# Editing an antibody Fv against a DUF2007 protein

The target is a DUF2007 domain-containing protein from Myxococcota.

Target sequence: MREAPLPTRAPVPACIHPQTFKYFFHRDTVTELWRRLAERYGTLKMNGAFRMMEIEGEHFFLRSVIGGNPITVIRKRSCTDAAIAELHAIFGYEGPP

Starting Fv, numbered sequentially along each chain: VH: QVQLQESGPGLVKPSETLSLTCTVSGFSLGDHFDHWVRQAPGKGLEWLGVIGSGGETNYNTPFTSRLTISVDTSKNQFSLKLSSVTAADTAVYYCARMDFLYNSHWGQGTLVTVSS VL: EIVLTQSPDFQSVTPKEKVTITCRASQSVNTNLHWYQQKPDQSPKLLIKHANELASGIPSRFSGSGSGTDFTLTINSLEAEDAATYYCQQLESFPLTFGQGTKLEIK

Every structure and binding outcome here is computed, not measured.

## 1. Heavy-chain F33->L and light-chain F94->L

What heavy-chain F33->L and light-chain F94->L produce together is weaker predicted binding. Both trade an aromatic ring for a smaller aliphatic group, in CDR-H1 and CDR-L3 respectively. Neither Fv is placed reliably on the target, so contacts cannot explain the loss. The start remains the working design.

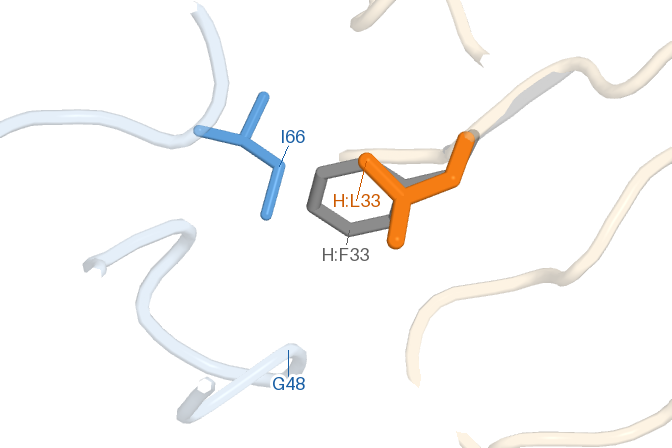
Heavy-chain F33->L near target G48 and I66, with the old binder overlaid on the new pose (old side chain gray, new orange, target residues blue). Each close-up shows one of several predicted models, with close polar atoms joined by dashes; a bond that most other predictions lack is treated as absent in the text.

## 2. Heavy-chain F27->Y

Heavy-chain F27->Y reduces predicted target engagement. It adds only a hydroxyl to a CDR-H1 ring, but with both poses uncertain, the cause is unclear.

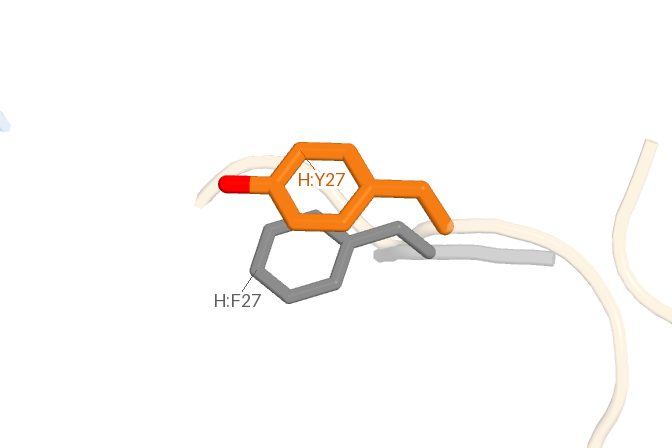
Heavy-chain F27->Y, old binder overlaid on the new pose, with no target residue close enough to draw.

## 3. Heavy-chain Y102->K

The heavy-chain Y102->K mutant is predicted to engage the target less strongly than the working design. A flexible, positive side chain replaces a CDR-H3 aromatic, and no dependable pose shows whether the charge or the missing ring matters.

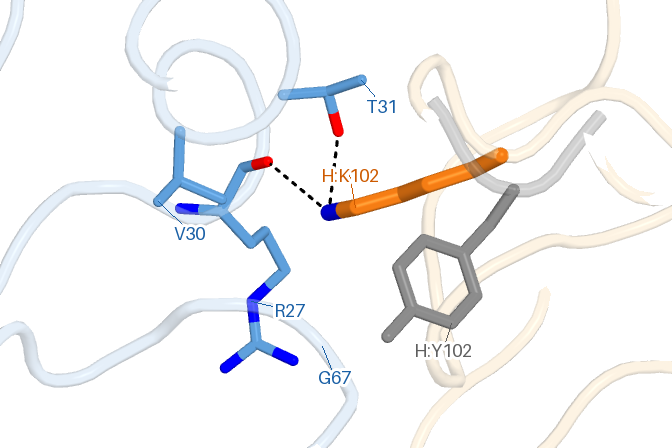
Heavy-chain Y102->K near target R27, V30, T31 and G67, old binder overlaid on the new pose.

## 4. Heavy-chain V50->Q

For heavy-chain V50->Q, the computed verdict is worse binding. A small hydrophobic residue in CDR-H2 becomes longer and polar, but the docking remains too uncertain to give a reason.

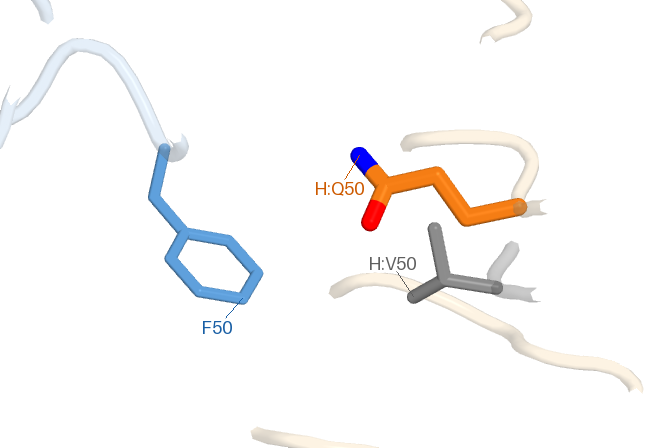
Heavy-chain V50->Q beside target F50.

## 5. Heavy-chain F100->Q and light-chain L96->W

With heavy-chain F100->Q and light-chain L96->W, the modelled interaction loses strength. CDR-H3 gives up a ring while CDR-L3 gains a bulky one. Their effects cannot be separated, and there are no trustworthy contacts to compare.

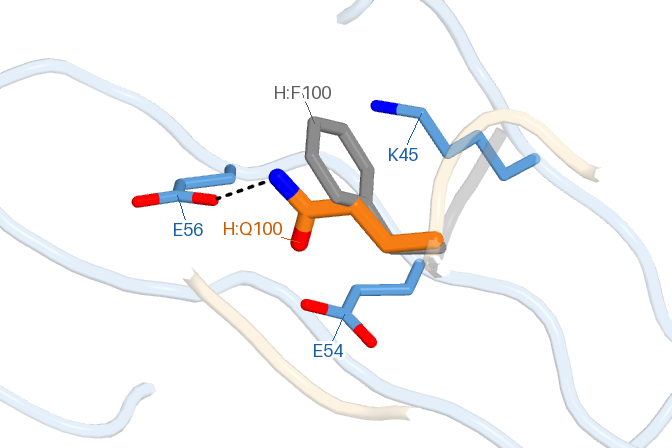
Heavy-chain F100->Q near target K45, E54 and E56, old binder overlaid on the new pose.

## 6. Heavy-chain F100->I and Y102->D

Heavy-chain F100->I and Y102->D yield weaker predicted binding. CDR-H3 loses two aromatics and acquires a negative charge, again without a settled pose to interpret. The working design is still the starting sequence.

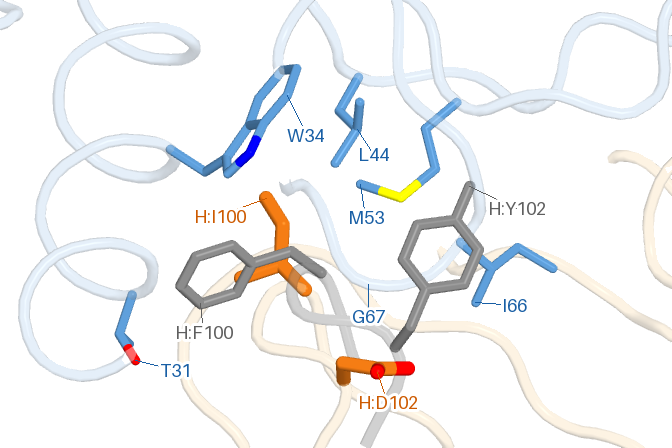
Heavy-chain F100->I and Y102->D near target T31, W34, L44, M53, I66 and G67, old binder overlaid on the new pose.

## 7. Heavy-chain G30->D and light-chain L91->I

Heavy-chain G30->D with light-chain L91->I improves predicted engagement, and a credible pose emerges. In CDR-H1, D30 only grazes target V12, while I91 in CDR-L3 makes a backbone hydrogen bond to target N47. Aspartate and the beta-branched isoleucine both restrict the backbone more than their predecessors, so either might steady its loop. Both edits enter the working design.

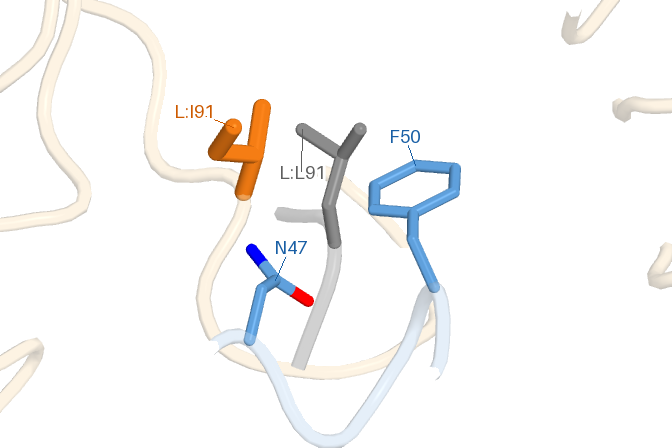
Light-chain L91->I beside target N47 and F50.

## 8. Heavy-chain M98->L

The heavy-chain M98->L mutant is expected to engage less strongly than the working design. In CDR-H3, M98 rests against target F50; with leucine, the pose becomes uncertain again. Methionine's flexible, unbranched chain may fit against that ring in a way leucine cannot. M98 stays.

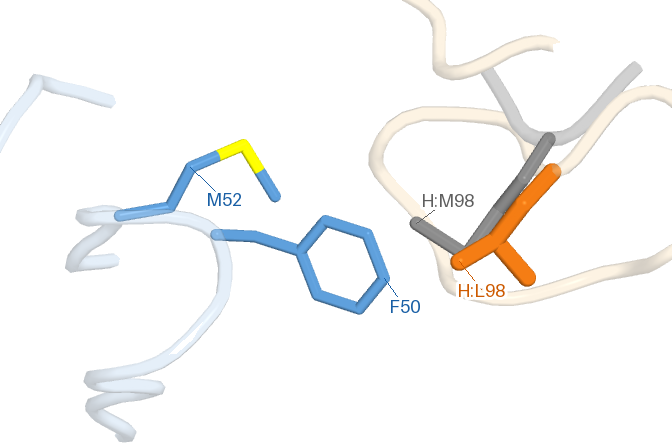
Heavy-chain M98->L beside target F50 and M52.

## 9. Heavy-chain Y102->F and light-chain S93->R

For heavy-chain Y102->F with light-chain S93->R, the computed verdict is roughly steady binding. Heavy-chain Y102 lies against target M52, and phenylalanine also reaches target N47 and F50. Light-chain position 93 only brushes target A49 either way. The added packing brings no net gain for the pair, and neither edit is kept.

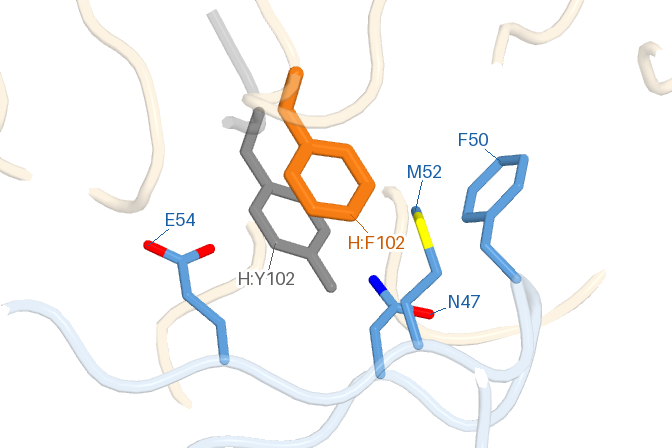
Heavy-chain Y102->F among target N47, F50, M52 and E54.

## 10. Heavy-chain F27->L

With heavy-chain F27->L, the modelled interaction keeps about the same strength. The ring leans on target I16, whereas leucine just skims target C15, suggesting that this packing contributes little in the current pose. The working design retains F27.

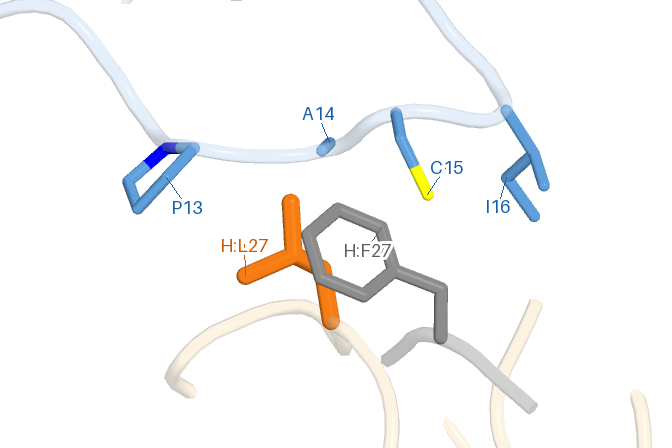
Heavy-chain F27->L beside target P13, A14, C15 and I16.

## 11. Heavy-chain D99->E

What heavy-chain D99->E produces is far tighter predicted binding. In CDR-H3, aspartate has no lasting target contact, but glutamate makes a backbone hydrogen bond to target R63, and the pose shifts. Heavy-chain L29 now meets target I74, while heavy-chain D31 gains a salt bridge with target K22 and a backbone hydrogen bond to target R63.

The charge is unchanged, so the extra methylene's reach probably allows this new seating. The edit is carried forward.

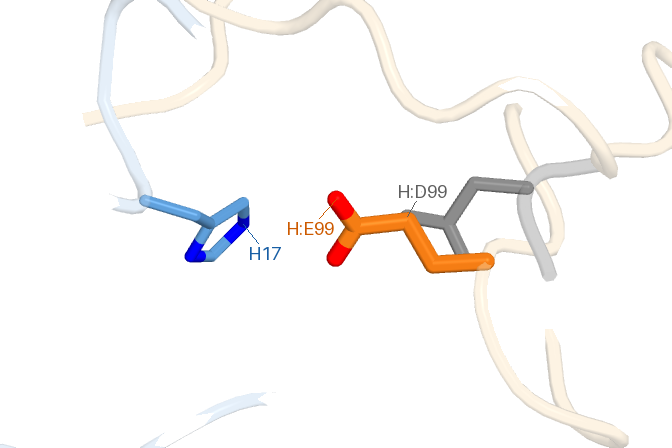
Heavy-chain D99->E beside target H17.

## 12. Heavy-chain N103->I

Heavy-chain N103->I improves predicted engagement. Neither side chain holds a consistent target contact, yet heavy-chain V2, F27 and L29 gain packing against target I16, C15 and H17, respectively. The effect seems indirect, perhaps through the shape of CDR-H3. I103 joins the working design.

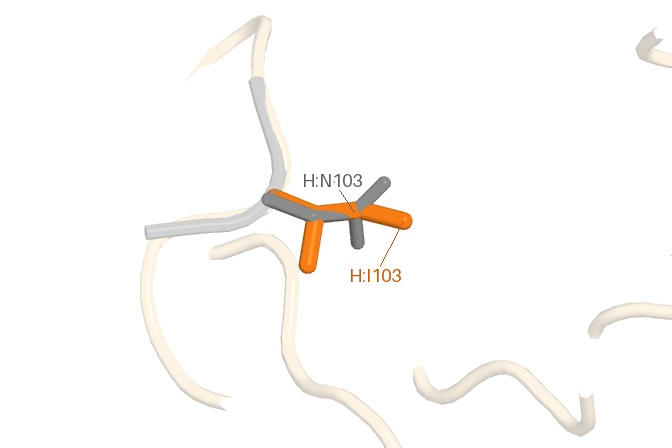
Heavy-chain N103->I, with no target residue close enough to draw.

## 13. Light-chain I91->L

The light-chain I91->L mutant is predicted to engage far less strongly than the working design. Isoleucine makes a backbone hydrogen bond to target N47 and presses against target F50; leucine instead bonds backbone to backbone with target A49. Heavy-chain V50 gains packing with target F50, but the contacts just acquired by heavy-chain V2, F27 and L29 disappear.

This reversal isolates one edit from mutant 7 and suggests that branching here helps seat the whole Fv. I91 stays.

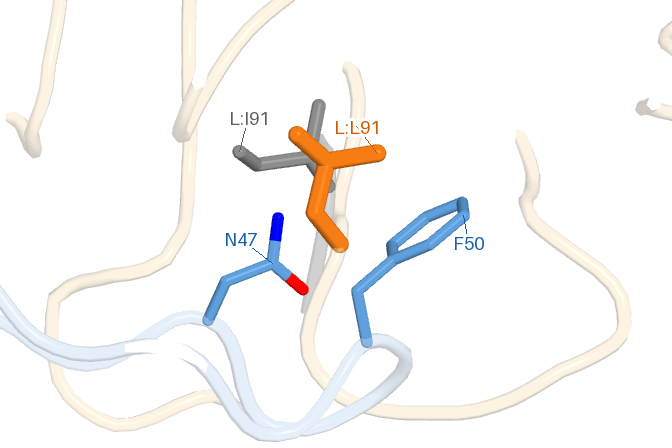
Light-chain I91->L beside target N47 and F50.

## 14. Heavy-chain F100->Y and light-chain H50->A

For heavy-chain F100->Y with light-chain H50->A, the computed verdict is much worse binding. Heavy-chain F100 nestles among target E54, F61, R63 and I74, all on strands; tyrosine keeps only F61 and R63. Light-chain position 50, in CDR-L2, contacts target K45 either way. Heavy-chain V2, F27 and L29 lose their packing along target C15 to H17.

The added hydroxyl may fit poorly, though losing histidine could also contribute. Both edits are dropped.

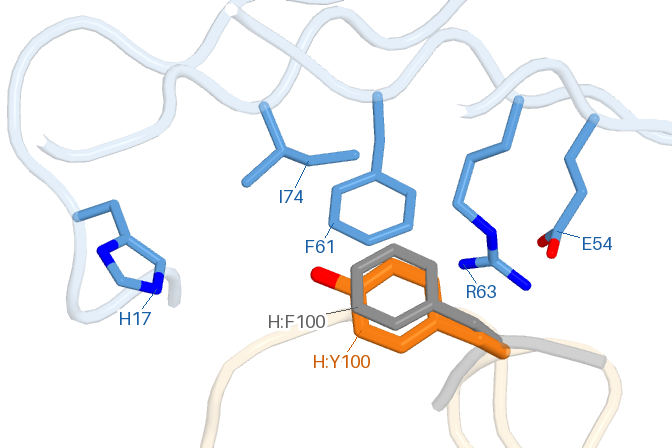
Heavy-chain F100->Y among target H17, E54, F61, R63 and I74.

## 15. Heavy-chain Y102->L

With heavy-chain Y102->L, the modelled interaction loses strength. Tyrosine now only grazes target E54, E56 and F61, and leucine holds no lasting contact. Heavy-chain L29 and E99 also lose target H17, and heavy-chain L101 loses its backbone hydrogen bond to target E54. A ring here may brace CDR-H3, which fits the earlier results with lysine, aspartate and phenylalanine. Y102 stays.

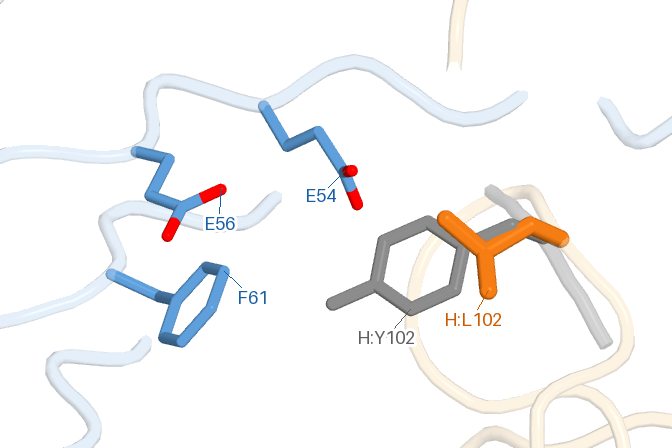
Heavy-chain Y102->L beside target E54, E56 and F61.

## 16. Heavy-chain L29->T and V50->I

Heavy-chain L29->T and V50->I yield weaker predicted binding. L29 lies against target H17, R63 and I74; threonine keeps I74 and hydrogen-bonds to R63 but loses H17. Heavy-chain I50 settles against target F50, which valine only brushes. Heavy-chain L101 also gains that ring, while heavy-chain H35 loses it and heavy-chain V2 loses target I16.

The new contacts apparently fail to repay the lost ones, and either edit could be responsible. Neither is kept.

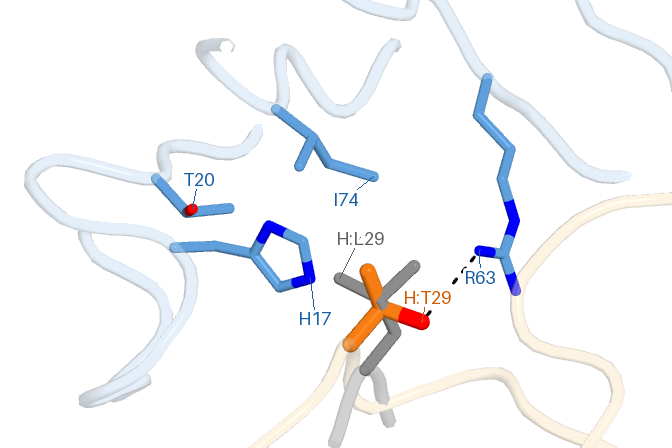
Heavy-chain L29->T among target H17, T20, R63 and I74.

## What this target wants from a binder

The best design carries heavy-chain G30->D, D99->E and N103->I with light-chain L91->I. It has a confidently modelled interface and is predicted to bind far better than the start.

Final Fv: VH: QVQLQESGPGLVKPSETLSLTCTVSGFSLDDHFDHWVRQAPGKGLEWLGVIGSGGETNYNTPFTSRLTISVDTSKNQFSLKLSSVTAADTAVYYCARMEFLYISHWGQGTLVTVSS VL: EIVLTQSPDFQSVTPKEKVTITCRASQSVNTNLHWYQQKPDQSPKLLIKHANELASGIPSRFSGSGSGTDFTLTINSLEAEDAATYYCQQIESFPLTFGQGTKLEIK

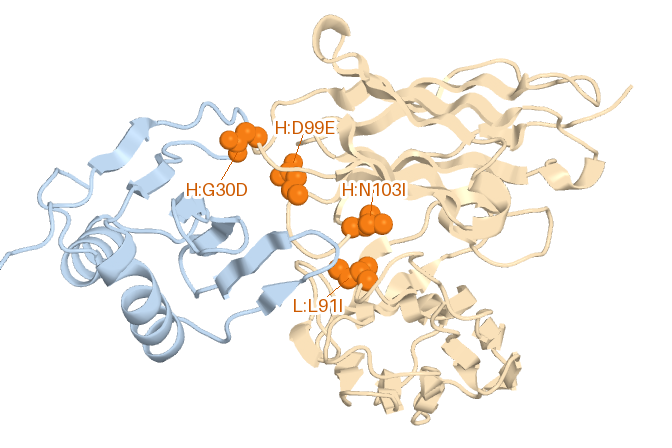
The final complex, with the target pale blue, the binder pale orange and side chains that differ from the start as orange spheres.

The predictions favor a largely hydrophobic, aromatic enclosure for the target's loop residue F50, built from heavy-chain F33, H35 and M98 and light-chain I91, F94 and L96. Across the target's strands, they favor phenylalanine at heavy-chain 100 and leucine at heavy-chain 101, which covers target K45, N47, M52 and E54. Nonpolar heavy-chain V2, F27 and L29 line the target loop from A14 to H17.

Among polar residues, they favor glutamate at heavy-chain 99, which hydrogen-bonds to target H17 and R63. In the final model, heavy-chain D30 holds the salt bridge to target K22, while heavy-chain D31 keeps its bond to target R63. Light-chain K49 and E53 pair with target E56 and K45, respectively, though no mutant tests them. Isoleucine at heavy-chain 103 and an aromatic at 102 appear to help indirectly.

The predictions disfavor leucine at light-chain 91 or heavy-chain 98 and 102, and the shorter aspartate at heavy-chain 99. Replacing heavy-chain F100 also looks risky, although that evidence comes only from paired edits. Matching charge or hydrophobicity alone seems insufficient here: the models favor side chains of a particular length and branching.